# Reading a Toxin's Surface, One Mutation at a Time

How does a small antibody domain grip a patch that is greasy in one spot, acidic in the next and nearly bare of side chains in a third? That is the problem posed by one face of ParE1, a Caulobacter toxin from a toxin-antitoxin pair. The binder is a nanobody, changed step by step, with each variant compared with the running best. Every structure and outcome here is computed: nobody made these proteins or tested them, and the binding effects are predictions.

Target, ParE1: MKPYRLSRRAKADLDDIWTYSEQRWGVEQAADYARELQATIEMIAEHPGMGQPDENLRAGYRRCASGSHVVFYRVGVRVEIIRVLHQSMNARAHLG

Starting nanobody: EVQLVESGGGLVQAGGSLRLSCVASGIILEKHMMAWYRQPPGNERDWVATINRGNTFYADSVKGRFTVSRDNAKNTLYLQMNSLEPEDTATYYCWDKRNKIWGQGTLVTVSS

A model of the two together, with the target as the first chain:
Amino acid sequence: MKPYRLSRRAKADLDDIWTYSEQRWGVEQAADYARELQATIEMIAEHPGMGQPDENLRAGYRRCASGSHVVFYRVGVRVEIIRVLHQSMNARAHLG
Amino acid sequence: EVQLVESGGGLVQAGGSLRLSCVASGIILEKHMMAWYRQPPGNERDWVATINRGNTFYADSVKGRFTVSRDNAKNTLYLQMNSLEPEDTATYYCWDKRNKIWGQGTLVTVSS
Repeated sequence: MKPYRLSRRAKADLDDIWTYSEQRWGVEQAADYARELQATIEMIAEHPGMGQPDENLRAGYRRCASGSHVVFYRVGVRVEIIRVLHQSMNARAHLG
Repeated sequence: EVQLVESGGGLVQAGGSLRLSCVASGIILEKHMMAWYRQPPGNERDWVATINRGNTFYADSVKGRFTVSRDNAKNTLYLQMNSLEPEDTATYYCWDKRNKIWGQGTLVTVSS
């Protein structure tokens, strides 16, 4: 059993981040950034309390910063990664 | 070869402070997700704090009392521990997430 689940949208978010980062800064920088995001997601799965509650956004949601992005997740039977959005994005607009 | 060496542990009275150090070699510490864990006597290793670039995270039990930081010029990770309590007694380990390498640990004993 995997320690966490990625939503369909979260998978797409990660793919988009890779594509943008590779195009903008090259493969080495993109890989380094992706490893940091992955490490953050893994730590969230091991320690779900690491992020902050975000009840105002949606009941049961939590957020955890990683570089210029924010990982949005909830804790159920296992951790579910809902979205990975750039810190400048309107989370309410992109979760709705 | 990657090595992590902790120091700064010792005996301290409740309410006291200690600063732990973890000197890294074989890596550029700044680029790695680093963490502190602790193992109380006879118990499992518990997560304490994480630093990943400019982001820091803490277990609820230490939040507001402990601060993780690093000095990139010295390639050293720190854990500043304030307002120590007897339940903070443990061997403290630094952890390099990327290489999955532990240090040897440094013992902190907090007396009441």

Numbering simply counts along each chain, so it won't match standard antibody schemes.

On the target, helices supply A39, T40 and M43, with the acids E36 and E42 and the base R35 close by. H47 and M50 lie in a loop. Beyond them, a strand and the turn after it offer C64, A65, S66 and G67, where small side chains leave the backbone within reach.

In the starting model, the binder's M33 (CDR1) sat over A39, T40 and M43. Its CDR2 supplied R53, in a salt bridge with the target's E36, along with N52, N55 and F57. From CDR3, K97 paired with the target's E42, while R98 lay uneasily near R35, another positive charge. Framework residues Y37 and W47 covered the H47 side.

## 1. M33F

The first variant changed M33, in the middle of the interface, to phenylalanine. It brought a predicted loss, so M33 stayed. F33 touched the same three target residues as M33 had: A39, T40 and M43. The contacts therefore don't explain the result, though a rigid ring may fit this spot less well than a flexible chain.

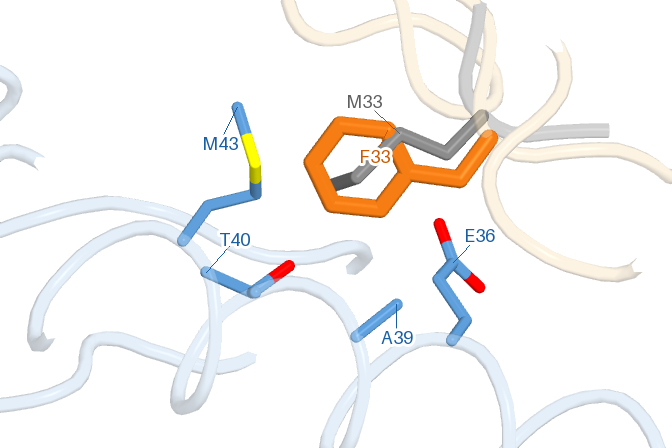
M33F in close-up, with the old side chain gray, the new one orange and the target's E36, A39, T40 and M43 blue. Only one of the repeated predictions is pictured each time, with dashes for its possible hydrogen bonds; some don't hold up in repeat predictions, and the text doesn't count them.

## 2. K31R/N55Y/F57L

Three mutations came together here: K31R in CDR1, and N55Y and F57L in CDR2. Predicted binding was much weaker, and the running best was unchanged. Before, K31 only grazed the target's E36, N55 lay on A65 and hydrogen-bonded to the backbone of G67, and F57 covered M50 and C64. The model could not place the variant reliably, so its new contacts can't be read and the blame can't be divided.

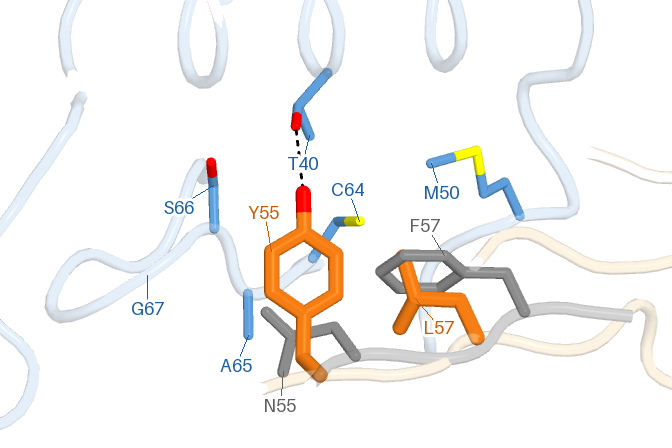
N55Y and F57L beside the target's T40, M50, C64, A65, S66 and G67.

## 3. N55S/F57V/K97A

This variant shortened three side chains: N55S and F57V in CDR2, and K97A in CDR3. It was predicted to impair binding severely and was dropped. N55 and F57 had the strand-side contacts just described, while K97 lay over A39, E42 and M43 and formed a salt bridge with E42. Again no dependable pose emerged. Lost reach at all three positions is a plausible cause, but nothing shows which one mattered most.

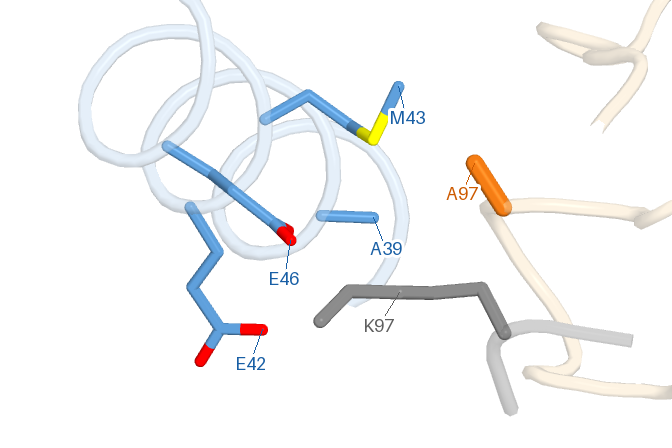
K97A beside the target's A39, E42, M43 and E46.

## 4. M33L

Position 33 came up again, this time with leucine. The result was a predicted gain, and M33L was carried forward. L33 kept its contact with the target's A39 and M43 but gave up T40, while the binder's W95 came to rest against M43. Leucine is nonpolar like methionine but more compact, which may suit this shallow, greasy spot better.

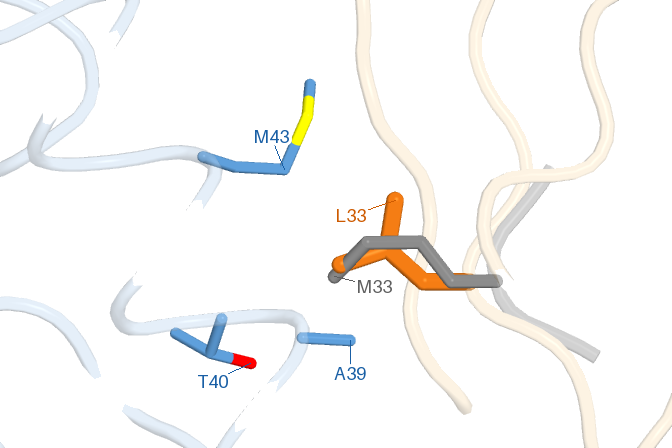
M33L beside the target's A39, T40 and M43.

## 5. A35L

A35 sits near L33 in sequence and only brushed the target's M43. Changing it to leucine led to a large predicted loss, and alanine was kept. The model had no reliable placement for the variant. The likeliest reason is size: a much bulkier side chain may not have room here.

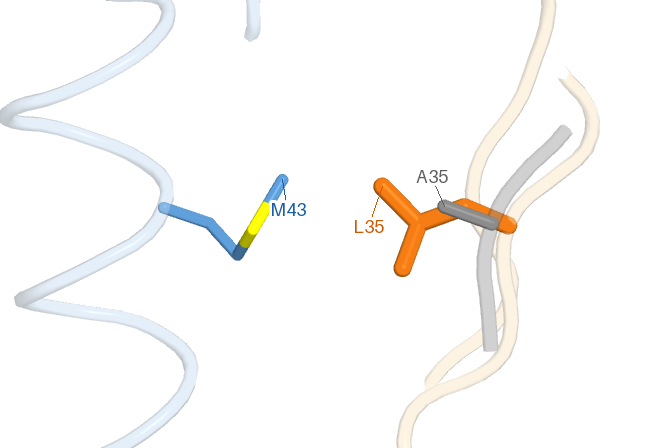
A35L beside the target's M43.

## 6. G54D/F57H/K97E

This variant combined G54D and F57H in CDR2 with K97E in CDR3, which reversed a charge. It was predicted to improve binding, and all three mutations were carried forward.

H57 still covered the target's M50 and C64, and added a hydrogen bond to the backbone of A65. D54, like G54, had no steady contact. E97 kept only A39 and now sat near E42, a like charge, in place of K97's salt bridge. Elsewhere, N52 gained a hydrogen bond to the backbone of E36 and N55 reached S66, but R98 lost a salt bridge with D32. Histidine's mix of ring and polar groups may have helped at the strand, though the gain belongs to the trio.

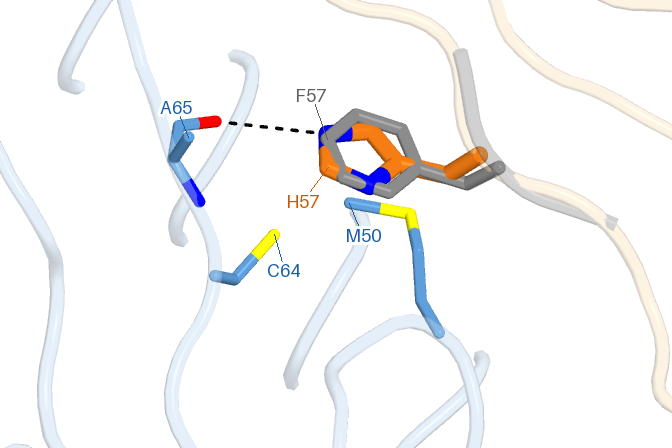
F57H beside the target's M50, C64 and A65.

## 7. L33S/N52R/N55V

L33S replaced a greasy side chain with a small polar one, N52R added a positive charge, and N55V removed a polar group. Predicted binding fell sharply, and the running best stood. In that design, L33 covered the target's A39 and M43, N52 hydrogen-bonded to T40 and to the backbone of E36, and N55 touched A65 and S66 while bonding to the backbone of G67. The variant had no trustworthy pose. Each mutation put a different chemistry where a contact had been, but their shares can't be separated.

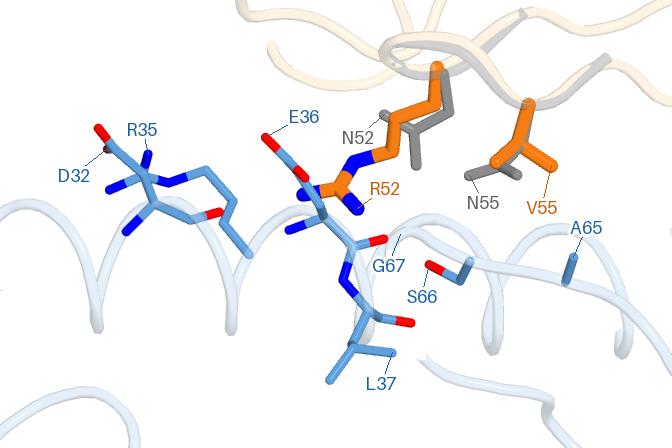
N52R and N55V, with the variant laid onto the earlier design's pose, near the target's D32, R35, E36, L37, A65, S66 and G67.

## 8. T50Q

T50, at the start of CDR2, only skimmed the target's M43 and M50. The mutation to glutamine gave a predicted loss, so threonine remained. Q50 actually made fuller contact with both methionines. More contact was not better here, perhaps because a long polar side chain is a poor match for two greasy ones.

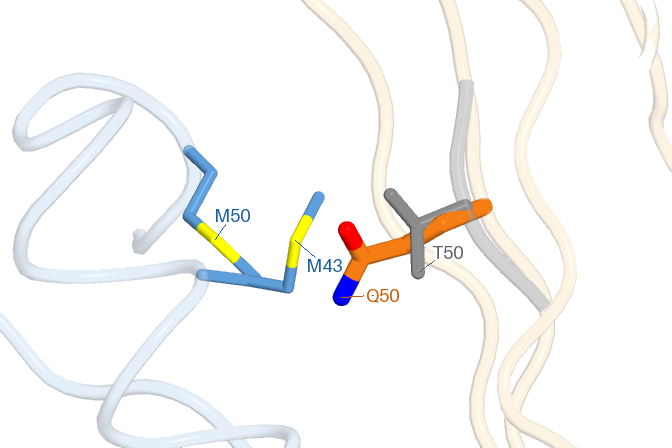
T50Q beside the target's M43 and M50.

## 9. N52D

N52D changed little in size but added a negative charge. The predicted loss was large, and N52 was retained. Its hydrogen bonds to T40 and to the backbone of E36 disappeared, leaving D52 with faint contact to T40, A65, S66 and G67. The whole pose shifted, and N55 lost S66 while W95 lost M43. Repulsion from the acidic E36 is a reasonable inference.

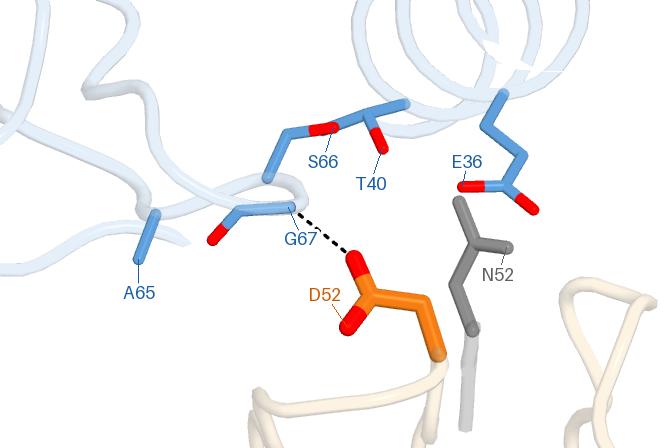
N52D beside the target's E36, T40, A65, S66 and G67.

## 10. E97I/R98Q

Two neighbors in CDR3 changed together, both losing their charge. Predicted binding was weaker, and neither mutation was kept. I97 escaped the like charge of E42 and covered A39 and M43. Q98 moved from R35 to E36. Around them, T50 reached M50 and L33 lost M43, while N52 exchanged its earlier hydrogen bonds for ones to E36 and to the backbone of G67. This mixed tally doesn't account for the loss.

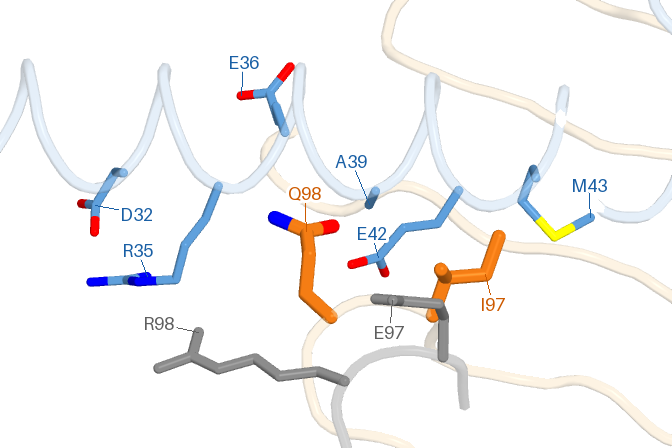
E97I and R98Q beside the target's D32, R35, E36, A39, E42 and M43.

## 11. N52S/H57G/W95A

All three mutations cut side chains down: N52S and H57G in CDR2, W95A in CDR3. The variant suffered a large predicted loss and was set aside. S52 hydrogen-bonded to the target's E36, but G57 only skimmed M43 and M50, and A95 had no steady contact where W95 had met M43.

The pose shifted too. R53 swapped its salt bridge with E36 for a hydrogen bond from its own backbone, L33 lost A39 and N55 lost A65. New contacts from W47 to H47 and from T50 to M43 did not compensate. Too little side chain may be the common fault, but no single mutation can be singled out.

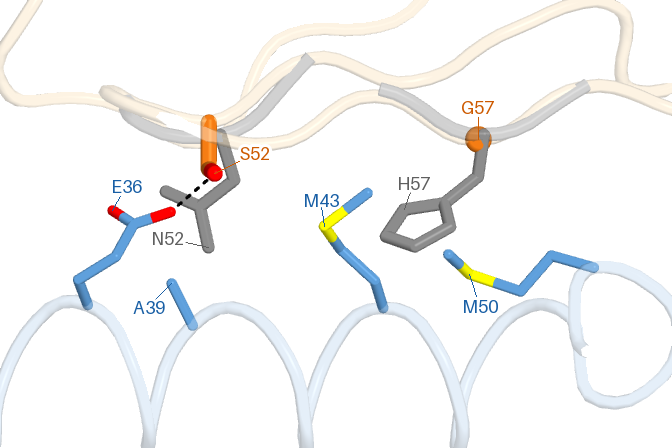
N52S and H57G, with the old binder laid onto the new pose, near the target's E36, A39, M43 and M50.

## 12. R98W

R98 lay against the target's R35 despite their matching charges. Tryptophan in its place was predicted to impair binding, so R98 stayed for now. W98 touched D32 and R35. T50 gained M50 and E97 gained M43, but N52 lost its bond to the backbone of E36 and W95 lost M43. A large, mostly nonpolar ring system may simply be a poor partner for two charged residues.

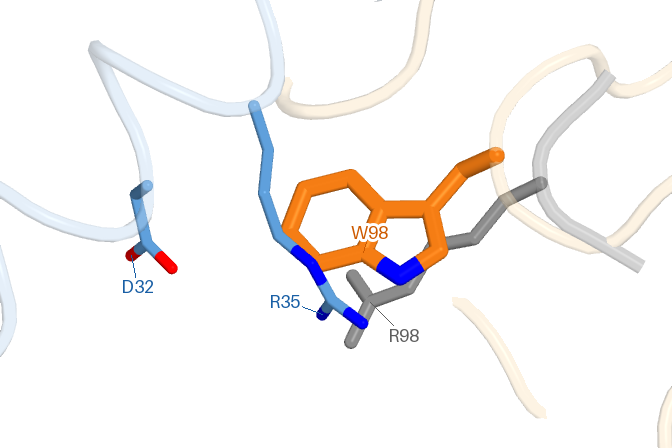
R98W beside the target's D32 and R35.

## 13. H57I/W95Y

H57I replaced a polar ring with a greasy branched chain, and W95Y exchanged one aromatic for a smaller one. Predicted binding was far weaker, and the running best held. H57 had covered M50 and C64 and bonded to the backbone of A65; W95 had rested on M43. With no credible pose for the variant, the cause stays open, although isoleucine can offer neither histidine's ring nor its hydrogen bond.

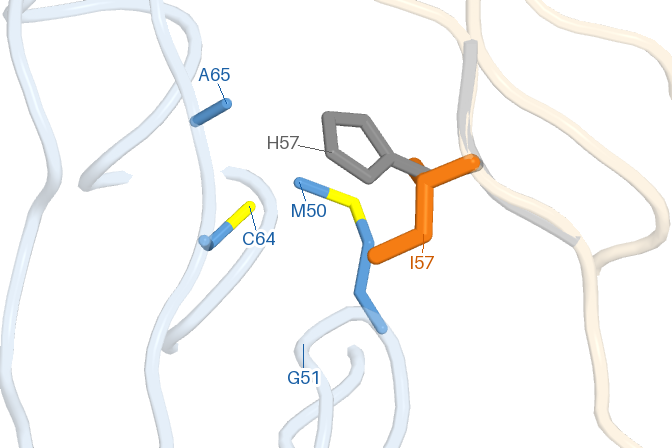
H57I, with the variant laid onto the earlier design's pose, near the target's M50, G51, C64 and A65.

## 14. R98Q

Here R98Q was tried without E97I. It produced a predicted gain and was carried forward. Q98 settled on the target's A39, and the like charge facing R35 was gone, which is the likeliest benefit. K31 formed a salt bridge with D32, L33 regained T40 and T50 reached M50. There were costs: N52 lost its hydrogen bonds to T40 and the backbone of E36, and W95 lost M43. Set beside the earlier pair, this result implies that E97I was the harmful partner.

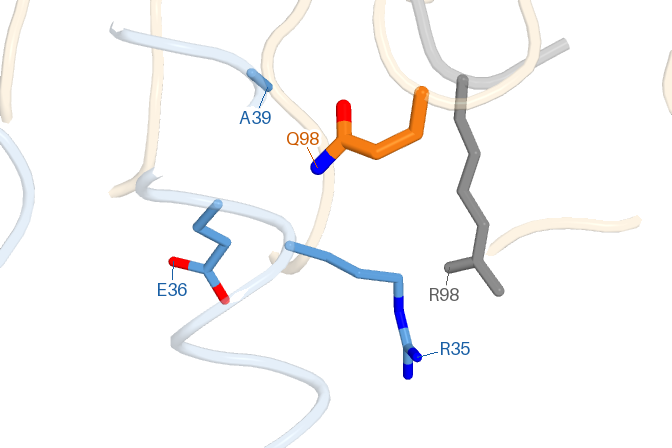
R98Q beside the target's R35, E36 and A39.

## 15. N52H

N52 now made only light contact with the target's E36, T40 and S66. Changing it to histidine left predicted binding about level, and asparagine was kept. H52 hydrogen-bonded to E36 and lay against E36 and S66. In exchange, K31 lost its salt bridge with D32 and N55 its bond to the backbone of G67. Those losses may have offset the gains.

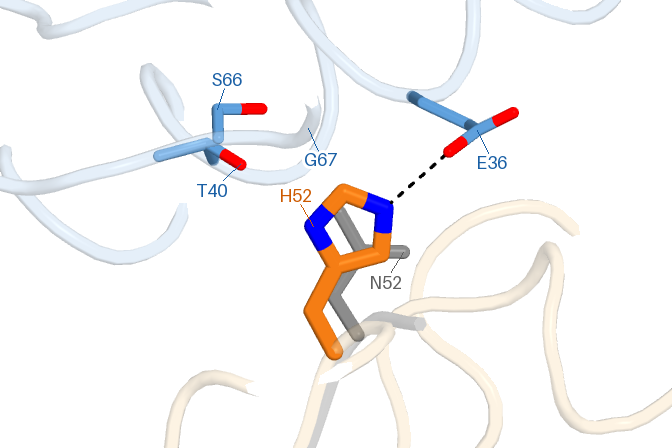
N52H beside the target's E36, T40, S66 and G67.

## 16. A35I/R53G

A35I enlarged a small CDR1 residue, while R53G removed a charged CDR2 side chain. The pair was predicted to weaken binding, and it was not adopted. The binder took up a different pose, with I35 just reaching V27 and A31 and G53 just reaching Q38. R53's salt bridge with E36 was gone, a likely cost, but bulk at position 35 may have contributed as well.

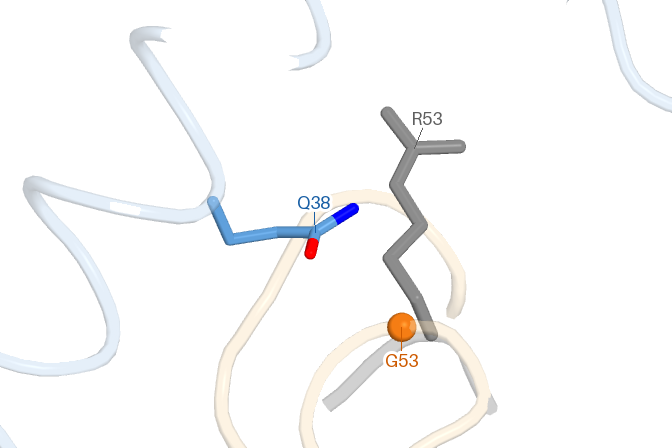
R53G, with the old binder laid onto the new pose, near the target's Q38.

## 17. E97F

E97 touched the target's A39 and M43 despite lying near the acidic E42. Phenylalanine there caused a large predicted loss, so E97 remained. F97 touched all three residues, and W47 gained M43 while N52 bonded to the backbone of G67. Yet K31 lost D32, L33 lost T40 and Y37 lost H47. A nonpolar side chain may be a poor neighbor for charged E42, even when it makes more contact.

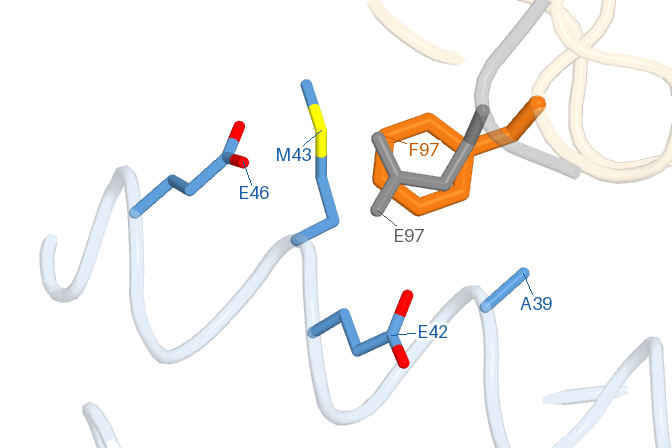
E97F beside the target's A39, E42, M43 and E46.

## 18. T50S/N55Y

Two CDR2 positions changed: T50S trimmed a side chain, and N55Y brought in a large aromatic one. Predicted binding was stronger, and both mutations were carried forward. Y55 spread over A65, S66 and G67 while keeping the hydrogen bond to the backbone of G67, and R53 also touched G67. S50 only brushed M43 and M50. K31 lost D32 and H57 lost C64. Tyrosine's broad, partly polar ring seems well suited to this flat stretch, though T50S shares the credit.

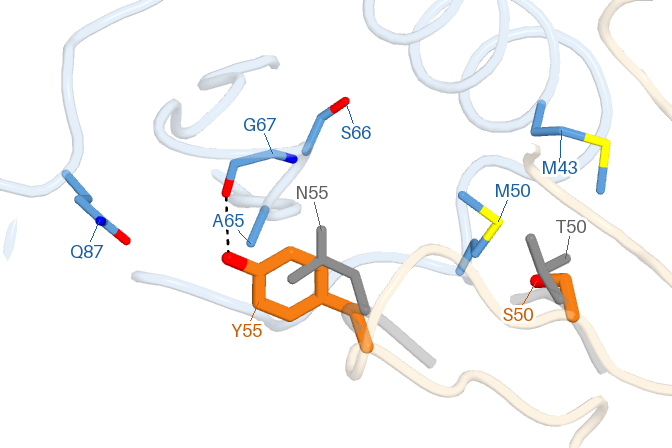
N55Y and T50S beside the target's M43, M50, A65, S66, G67 and Q87.

## 19. N52Q/Y55N/E97L

N52Q lengthened a polar side chain, Y55N restored the original asparagine, and E97L put a greasy residue beside E42. The outcome was a large predicted loss, and none was kept. Q52 hydrogen-bonded to T40, S66 and the backbone of E36, more bonds than N52 had made. N55, however, held only A65, without Y55's reach to S66 and G67. L97 still touched A39 and M43. H57 regained C64, while L33 lost T40 and R53 lost G67. Extra hydrogen bonds did not rescue the trio, whose effects can't be separated.

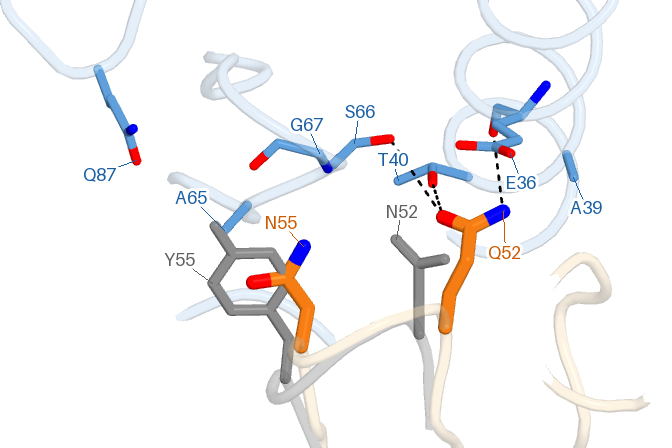
N52Q and Y55N beside the target's E36, A39, T40, A65, S66, G67 and Q87.

## The best design

The T50S/N55Y variant finished as the overall best, with a large predicted gain over the start. It also carries M33L, G54D, F57H, K97E and R98Q.

Final nanobody: EVQLVESGGGLVQAGGSLRLSCVASGIILEKHLMAWYRQPPGNERDWVASINRDYTHYADSVKGRFTVSRDNAKNTLYLQMNSLEPEDTATYYCWDEQNKIWGQGTLVTVSS

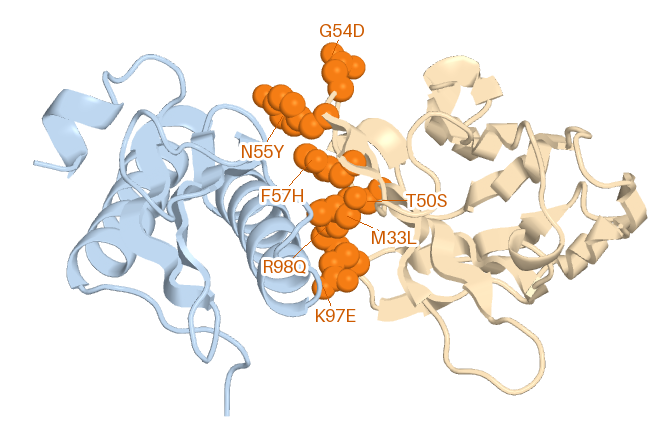
The whole final complex, with the target pale blue, the binder pale orange and the side chains that differ from the start shown as orange spheres.

## What this target wants from a binder

The predictions favor a compact, greasy residue at binder position 33, over the target's A39, T40 and M43. Leucine did better than methionine, and phenylalanine did worse. Next to it, position 35 is best left as alanine: both larger residues tried there accompanied losses, one of them on its own.

At the strand, the predictions favor rings that also carry polar groups. Y55 covers A65, S66 and G67 and bonds to the backbone of G67, while H57 lies on M50 and bonds to its backbone. Both arrived with other mutations, and N55Y also appeared in a failed trio, so their separate worth is uncertain. Position 50 seems to want a small side chain, since glutamine lost there.

Near the acidic E36, R53 offers a matching positive charge. N52 works as a neutral, polar partner; histidine was about as good, but aspartate was much worse. Near E42, K100 supplies a salt bridge. E97 is the surprise, because it sits close to a like charge, yet every nonpolar replacement tried there came with a loss. At position 98, near R35, neutral glutamine was favored over both arginine and tryptophan.

The broader lesson is to match the character of each patch before counting contacts. Several variants touched more of the target and were still predicted to bind less well.